# Nanobody edits against NADPH-dependent 7-cyano-7-deazaguanine reductase

The surface that the nanobody covers on this bacterial enzyme, NADPH-dependent 7-cyano-7-deazaguanine reductase, is assembled from helices, short stretches of strand and nearby loops. It mixes charged side chains with nonpolar ones. The structures and binding outcomes described here are all computed predictions, with no experimental measurement behind them.

Target sequence: MVEAEGRRYPFASVEALTPEVLETFPFEYAGREALVEITTDEFTAVCPYSGLPDFGTLTVRYLPAGSCIELKSFKYYLTSFRNVGIYQEHAAPRILDDLVACCAPPWMEVVLDYRLRGGIHTVVTVSHGRR

Starting nanobody: QVQLQESGGGLVQPGGSLRLSCAASGFTFSAYKMSWVRQAPGEGREWVSSIRGGTGTAYYADSVKGRFTIARDNVKNTLYLLMDSLKSDDTAVYYCAKRGFGSAGYDEYDYWGQGTQVTVSS

This is the structural model for those sequences.
């Protein structure tokens, strides 16, 4: 498909994302409620309209039941977004879906807090399950 | 000690089918993602498929989607790969694999079995 939709910079589709690289390890404190919070300010993906990068702070909060997210693999998974065209509103739901498929937490929240772009600040919050 | 033993390989004609098995021991099998990786003669290793222990979510390389099915039996600690519509390009040694975690955390080696040969030829 020719990139004829007015785009000036190429980018990959969401099929380039690599959720299969995510790893887990056992949560060894069955019955204990633990709130895990993972934060990075290094998130980036590509705006499909402009072909320019979006930057944001990603926060994941979850309650492990049997599995915890392995953080080295999570970094590689997030890095798969770096050349992928995805709307600001869609990245957080996709990350949530991939992490839920990975470790099936009773509750998880994903927040993407994007850097200001054109004077507009976008924060996307999505959640799974009940806390 | 992590131990992985593949079996079920063989010679088949194009369009044929095989089922690979991998017996696992030495770790809590049901807690870990398990993978199949293959290596054709003179080539690097190619990831084929993975399946998660908890959720059962399966992933496939584009080259095998729709033809291969990964499955696991967490009671028998056995990983399976059902291969249908085999092509000559599927000829390879197939390995059952697991990522490892060393004493320093999560940057350690993957564990592999000895491999089982699959040959697809007319």
């Amino acid at each position: 498909m020719v990139e004829a939709e007015g785009r000036r910079y190429p980018f990959a589709s969401v099929e380039a994302l690599t959720p299969e690289v995510l790893e887990t390890f056992p949560f060894e404190y069955a019955g204990r409620e633990a709130l895990v919070e993972i934060t990075t300010d290094e998130f980036t993906a590509v705006c499909p309209y402009s072909g320019l990068p979006d930057f944001g702070t990603l926060t994941v909060r979850y309650l492990p039941a049997g599995s915890c997210i392995e953080l080295k693999s999570f970094k590689y998974y997030l890095t798969s977004f770096r050349n992928v065209g995805i709307y600001q509103e869609h990245a957080a739901p996709r990350i949530l879906d991939d992490l839920v498929a990975c470790c099936a937490p009773p509750w998880m929240e994903v927040v993407l807090d994007y850097r200001l772009r054109g004077g507009i600040h976008t924060v996307v919050t999505v959640s799974h399950g009940r806390r | 000690q992590v131990q992985l033993q593949e079996s079920g390989g063989g010679l088949v004609q194009p369009g044929g089918s095989l089922r690979l098995s991998c017996a696992a021991s030495g770790f809590t099998f049901s807690a870990y993602k398990m993978s199949w990786v293959r290596q054709a003669p003179g080539e690097g290793r190619e990831w084929v498929s993975s399946i998660r222990g908890g959720t059962g979510t399966a992933y496939y390389a584009d080259s095998v989607k729709g033809r291969f099915t990964i499955a696991r039996d967490n009671v028998k600690n056995t990983l399976y790969l059902l291969m249908d519509s085999l092509k000559s390009d599927d000829t390879a040694v197939y390995y059952c694999a697991k990522r490892g975690f060393g004493s320093a955390g999560y940057d350690e080696y993957d564990y592999w079995g000895q491999g089982t040969q699959v040959t697809v030829s007319s």

Residues are numbered sequentially along each chain, not by an antibody scheme. Each candidate is made from the incumbent, the best design so far, and compared with it.

## CDR2 and its neighboring loops

Candidate 1, Y59R+F101I, is disfavored by the calculation. It trades aromatic rings for a positive charge in CDR2 and a branched hydrocarbon in CDR3. Neither it nor the starting design has a reliable placement on the target, so contacts cannot explain the result.

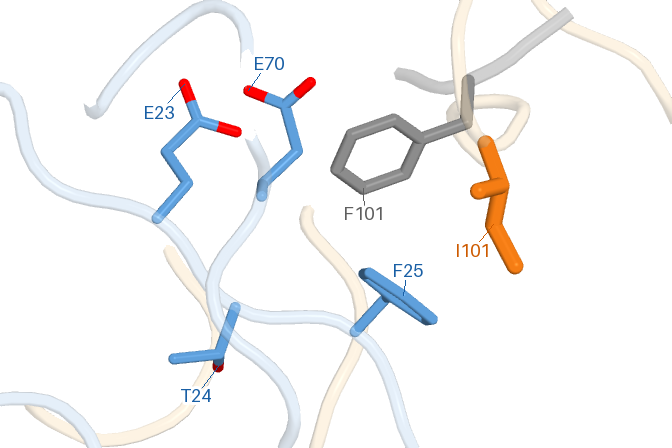
F101I with target Glu23, Thr24, Phe25 and Glu70, showing the old side chain in gray, the new one in orange and target residues in blue. Here and below, any dashes link polar atoms that lie close in one sampled model; the text counts only contacts that most of the models share.

With Y59N alone, candidate 2 has reduced predicted binding. The binding mode remains uncertain, but this single edit suggests that a small amide is a poor substitute for the ring of binder Tyr59.

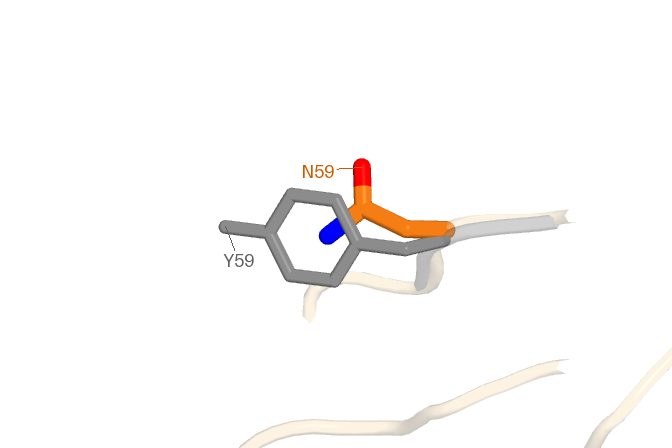
Y59N, with the old binder laid onto the new pose and no target residue near enough to draw.

Y59E+F101V, in candidate 3, is predicted to be harmful. An acid and a small branched side chain replace the same rings as in candidate 1, and the complex is again too uncertain to interpret.

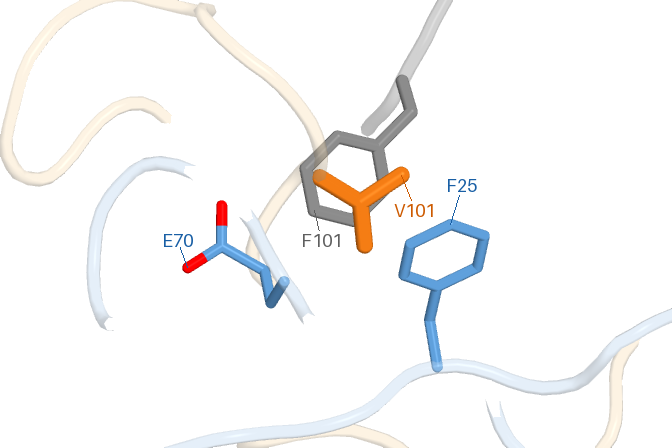
F101V with target Phe25 and Glu70, the old binder overlaid on the new pose.

Candidate 4 carries R52W+R99H, and predicted binding is reduced. Arginines in CDR2 and CDR3 give way to rings, lowering the positive charge without settling the nanobody on a site.

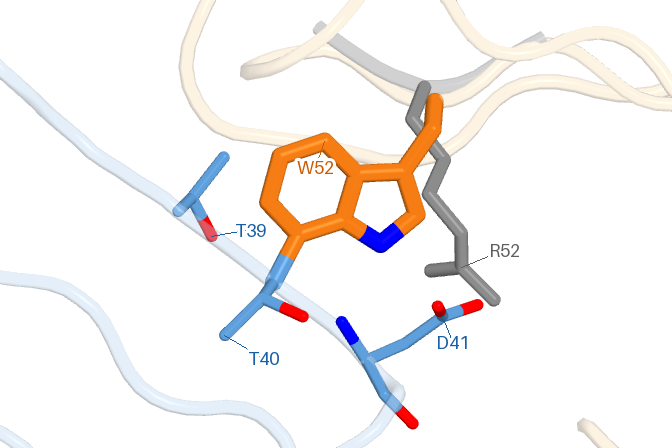
R52W with target Thr39, Thr40 and Asp41, the old binder overlaid on the new pose.

Y106L leaves predicted binding essentially unchanged in candidate 5. This CDR3 position seems to tolerate losing its ring, although there are no trustworthy contacts to say why. The edit is not kept.

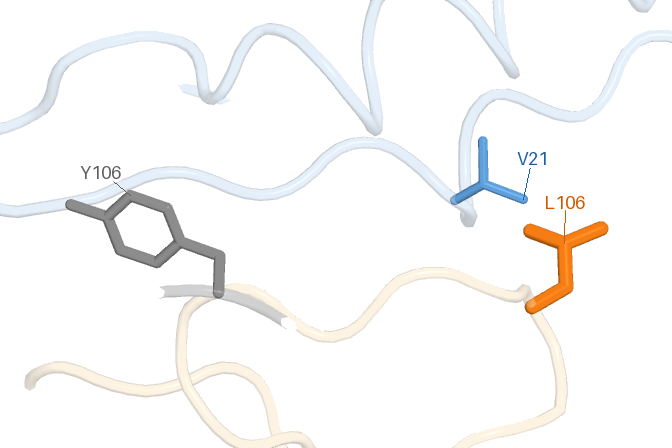
Y106L with target Val21, the old binder overlaid on the new pose.

The calculation disfavors Y59T, candidate 6, which also lacks a dependable pose. Threonine, like asparagine, is small and polar, so binder position 59 may need the size or aromatic surface of tyrosine.

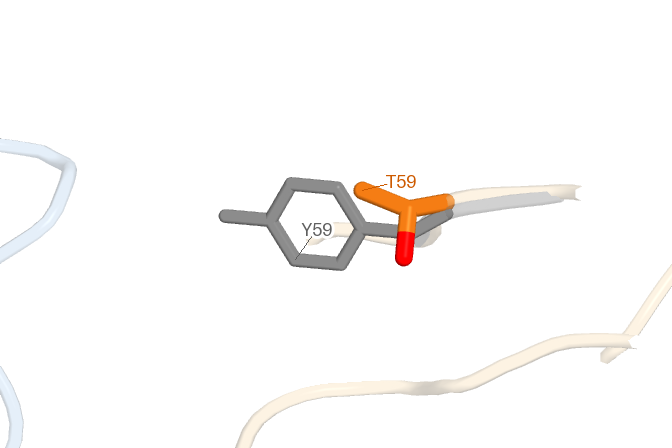
Y59T, with the old binder laid onto the new pose and no target residue in drawing range.

For candidate 7, A31G+T57D, predicted binding is reduced. CDR1 loses a methyl group and CDR2 gains an acid, with no credible interface to show which matters. The starting design remains the incumbent.

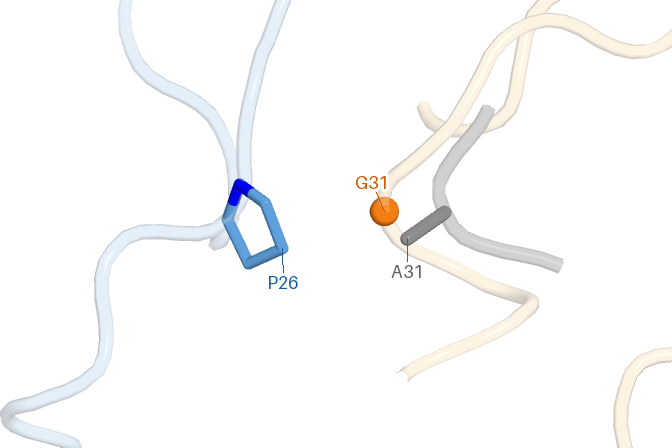
A31G with target Pro26.

Candidate 8 carries R52H+A104P, and predicted binding is greatly improved. The nanobody now takes a well-defined position, with its His52 resting against target Leu22 and Cys102. A compact, mostly neutral ring plausibly suits this nonpolar patch better than a long, charged arginine. Binder Pro104 makes no lasting contact but may help by stiffening CDR3. The effects cannot be separated here, and both edits pass into the new incumbent.

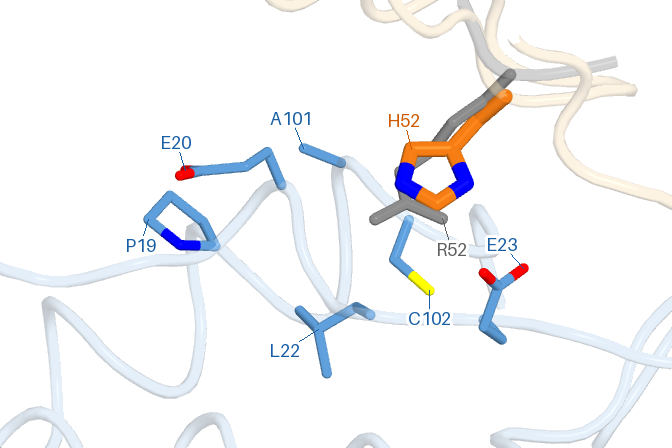
R52H with target Pro19, Glu20, Leu22, Glu23, Ala101 and Cys102.

## CDR1, the target strand and the far end of CDR3

Y109F, candidate 9, is predicted to be harmless, but brings no gain and is not kept. Neither ring at this CDR3 position holds a contact with the target, which fits the hydroxyl being dispensable.

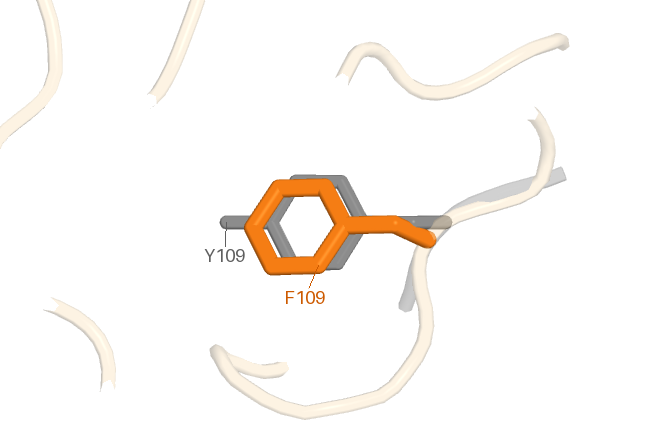
Y109F, with no target residue near enough to draw.

In candidate 10, A31D leaves predicted binding about unchanged. Binder Ala31 lies against target Pro26 and hydrogen-bonds through its backbone to target Thr24. Aspartate keeps the proline contact but loses the bond, and binder His52 loses touch with target Leu22. These losses carry no evident cost, and the incumbent stays.

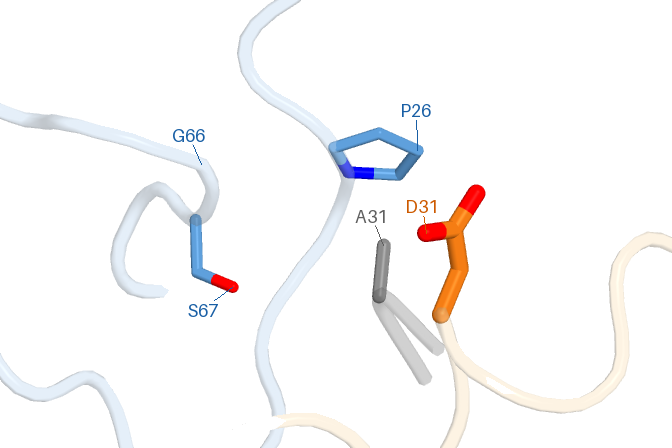
A31D with target Pro26, Gly66 and Ser67.

Candidate 11, Y106Q, is predicted to be neutral and is not carried forward. Binder Tyr106 only grazes target Lys72, and glutamine makes no persistent contact. Together with the earlier leucine, this suggests a peripheral position open to polar and nonpolar residues.

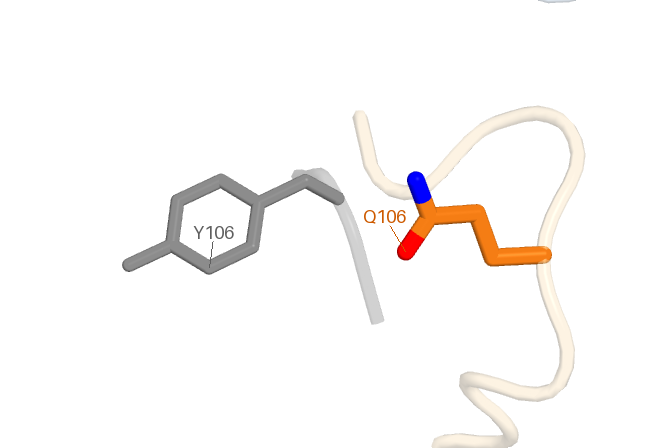
Y106Q, with the old binder laid onto the new pose and no target residue close enough to show.

Y32S+H52W, candidate 12, is strongly disfavored by the calculation. In the incumbent, binder Tyr32 covers target Phe25 and Pro26, while binder His52 meets target Leu22 and Cys102. After the edits, the nanobody can no longer be placed reliably. Serine removes a broad packing surface and tryptophan may overfill the histidine's space, so either or both could be responsible.

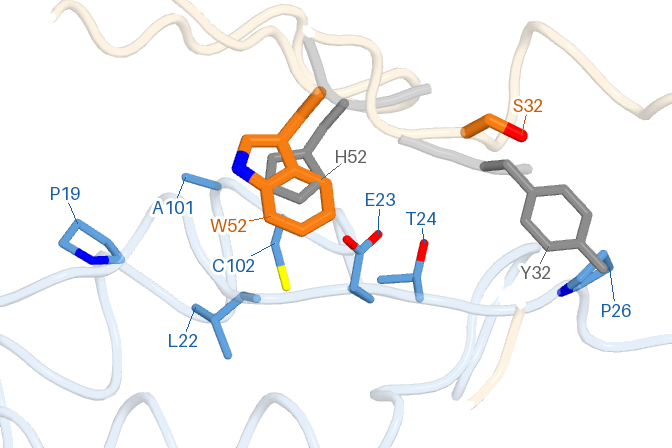
Y32S+H52W with target residues including Leu22, Thr24, Pro26 and Cys102.

## The middle of CDR3 and the CDR2 contact with a target helix

With S103G, candidate 13 has improved predicted binding and becomes the incumbent. Neither serine nor glycine at this CDR3 position steadily touches the target, so direct contacts do not explain the gain. Glycine permits backbone angles that other residues resist, and may ease the turn ahead of binder Pro104.

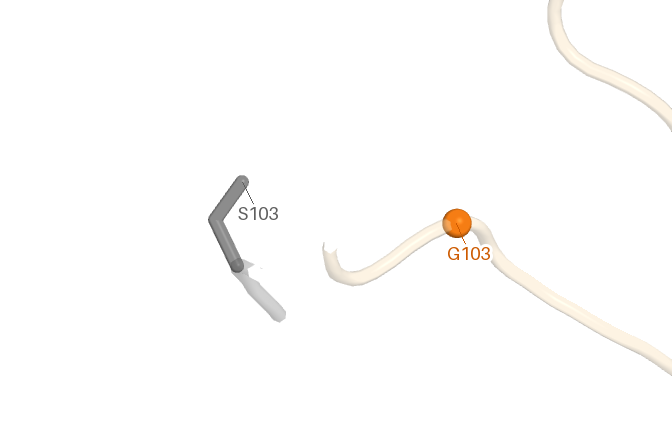
S103G, with the old binder laid onto the new pose and no target residue in drawing range.

Candidate 14, S30E+T57V, is predicted to be helpful. Binder position 30 in CDR1 has no stable contact before or after. In CDR2, Val57 sits against target Ala101 as threonine did, with a methyl in place of the hydroxyl, which may better match that nonpolar partner. Elsewhere, the backbone of binder Gly102 gains a hydrogen bond to target Glu70, binder Pro104 settles against target Tyr76, and binder Arg99 loses its salt bridge to target Glu23. Neither edit can be credited alone, and both join the incumbent.

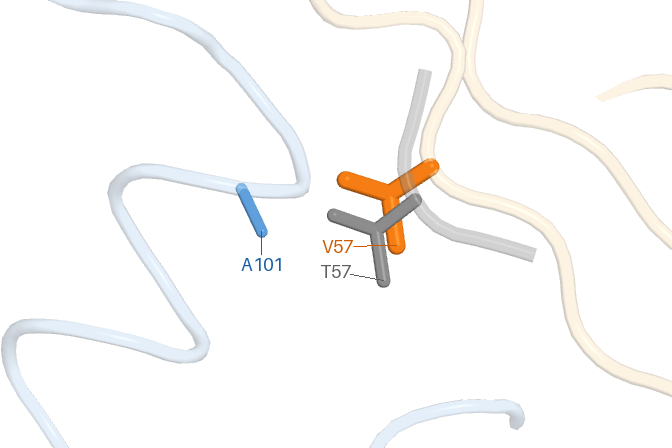
T57V with target Ala101.

T55W+G103W sharply reduces predicted binding in candidate 15. Binder Thr55 hydrogen-bonds to the backbone of target Ala101 and touches target Ala101 and Ala104. Trp55 also reaches target Val100 and His128, but its hydrogen bond runs backbone to backbone. In CDR3, Gly103 brushes target Lys72 and Tyr76, whereas Trp103 finds no steady partner, and the bond from binder Gly102 to target Glu70 disappears. The wider CDR2 contact may be outweighed by a distorted CDR3 or by losing the threonine hydroxyl.

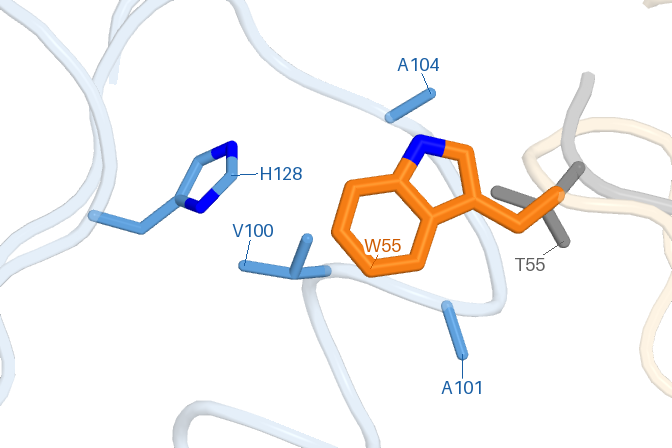
T55W with target Val100, Ala101, Ala104 and His128.

The calculation disfavors candidate 16, P104A, which restores the starting residue. The ring of binder Pro104 lies against target Tyr76, which alanine hardly reaches, and binder Gly102 loses its bond to target Glu70. Binder Arg99 regains its salt bridge to target Glu23 and binder Phe101 meets target Phe25, but these do not compensate. This single edit supports a role for the proline, probably in both packing and loop shape.

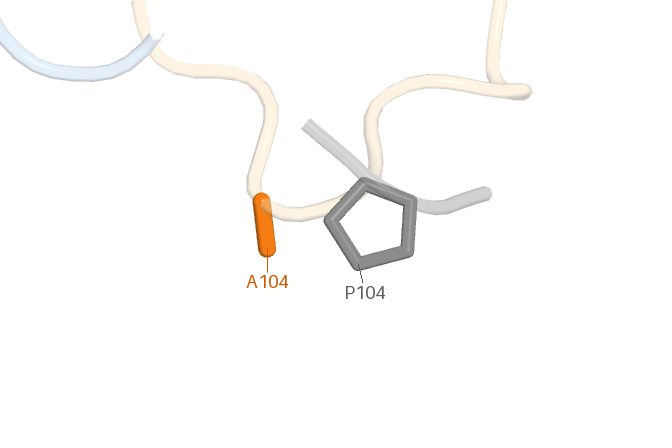
P104A, with the old binder laid onto the new pose and no target residue near enough to draw.

Candidate 17, T28F+R99K, is predicted to be very harmful. In CDR1, Phe28 contacts target Pro26 just as threonine does. In CDR3, Lys99 keeps arginine's contact with target Glu23 and adds a salt bridge, while binder Phe101 picks up target Phe25. These contacts do not account for so large a drop, and the edits cannot be judged separately.

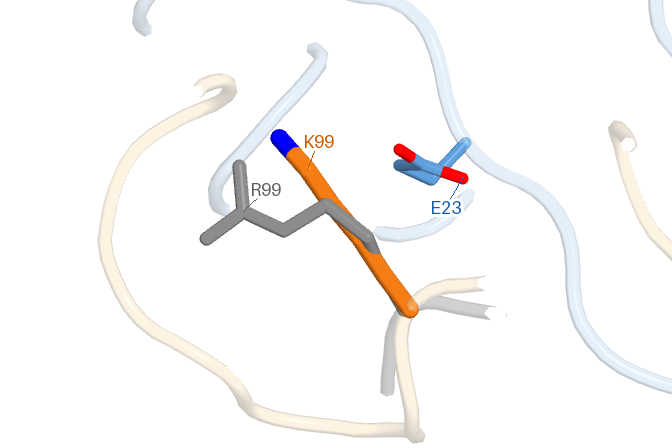
R99K with target Glu23.

For T55N+G103Y, candidate 18, predicted binding is reduced. Binder Asn55 stays against target Ala101, now bonded backbone to backbone, but loses threonine's contact with target Ala104. Binder Gly54 gains a backbone bond to target Cys102. In CDR3, Tyr103 lacks even glycine's light contact, Gly102 lets go of target Glu70, and Pro104 leaves target Tyr76. As with tryptophan, bulk at position 103 may upset the loop, though the accompanying edit leaves this unproven.

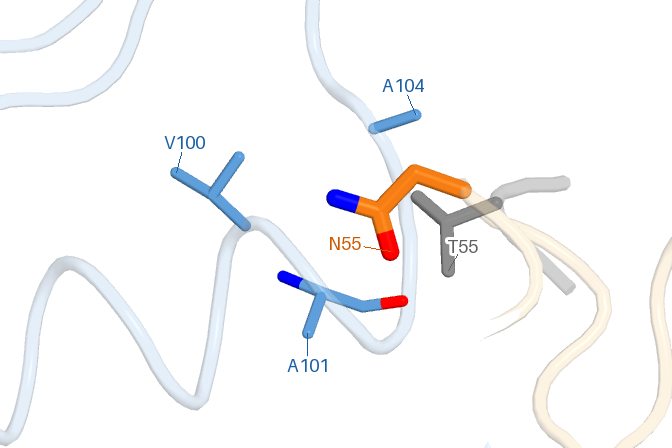
T55N with target Val100, Ala101 and Ala104.

## The whole interface

The best design is candidate 14, which carries S30E+R52H+T57V+S103G+A104P relative to the start. Its predicted binding is greatly improved, and its interface is modelled with confidence.

Final nanobody: QVQLQESGGGLVQPGGSLRLSCAASGFTFEAYKMSWVRQAPGEGREWVSSIHGGTGVAYYADSVKGRFTIARDNVKNTLYLLMDSLKSDDTAVYYCAKRGFGGPGYDEYDYWGQGTQVTVSS

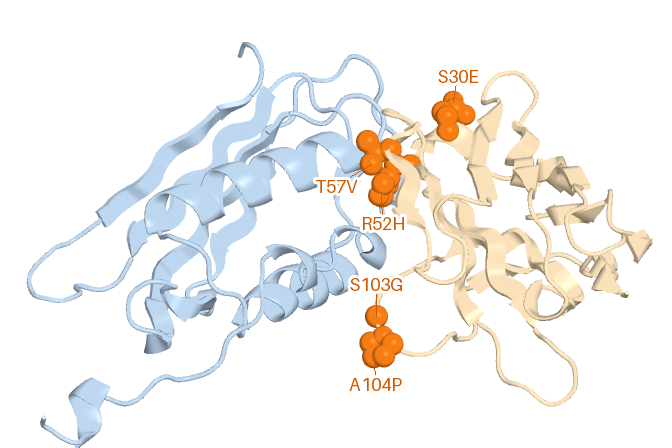
The final complex, with the target pale blue, the binder pale orange and side chains that differ from the start as orange spheres.

The predictions favor a binder that meets this target's nonpolar patches with rings and compact side chains. In CDR1, Thr28, Ala31 and aromatic Tyr32 gather around target Pro26. In CDR2, the preferred set is a small ring, His52, against target Leu22 and Cys102, hydrogen-bonding Thr55 and nonpolar Val57 at target Ala101, and Tyr59 over target Pro19 and Glu20. Binder Lys33 pairs with target Glu23 and framework Trp47 contacts target Glu20, though no edit tests either.

In CDR3, the predictions favor flexible Gly103 beside rigid Pro104, with the proline against target Tyr76 and binder Phe101 and Gly102 at target Glu70. Binder positions 106 and 109 tolerate the substitutions tried. Single edits argue against small polar residues at binder position 59 and against alanine at 104. Paired edits, less conclusively, warn against shrinking Tyr32, placing tryptophan at 52 or 55, putting large rings at 103, and combining T28F+R99K. Neither a broader contact nor a salt bridge from binder position 99 is enough to ensure better predicted binding.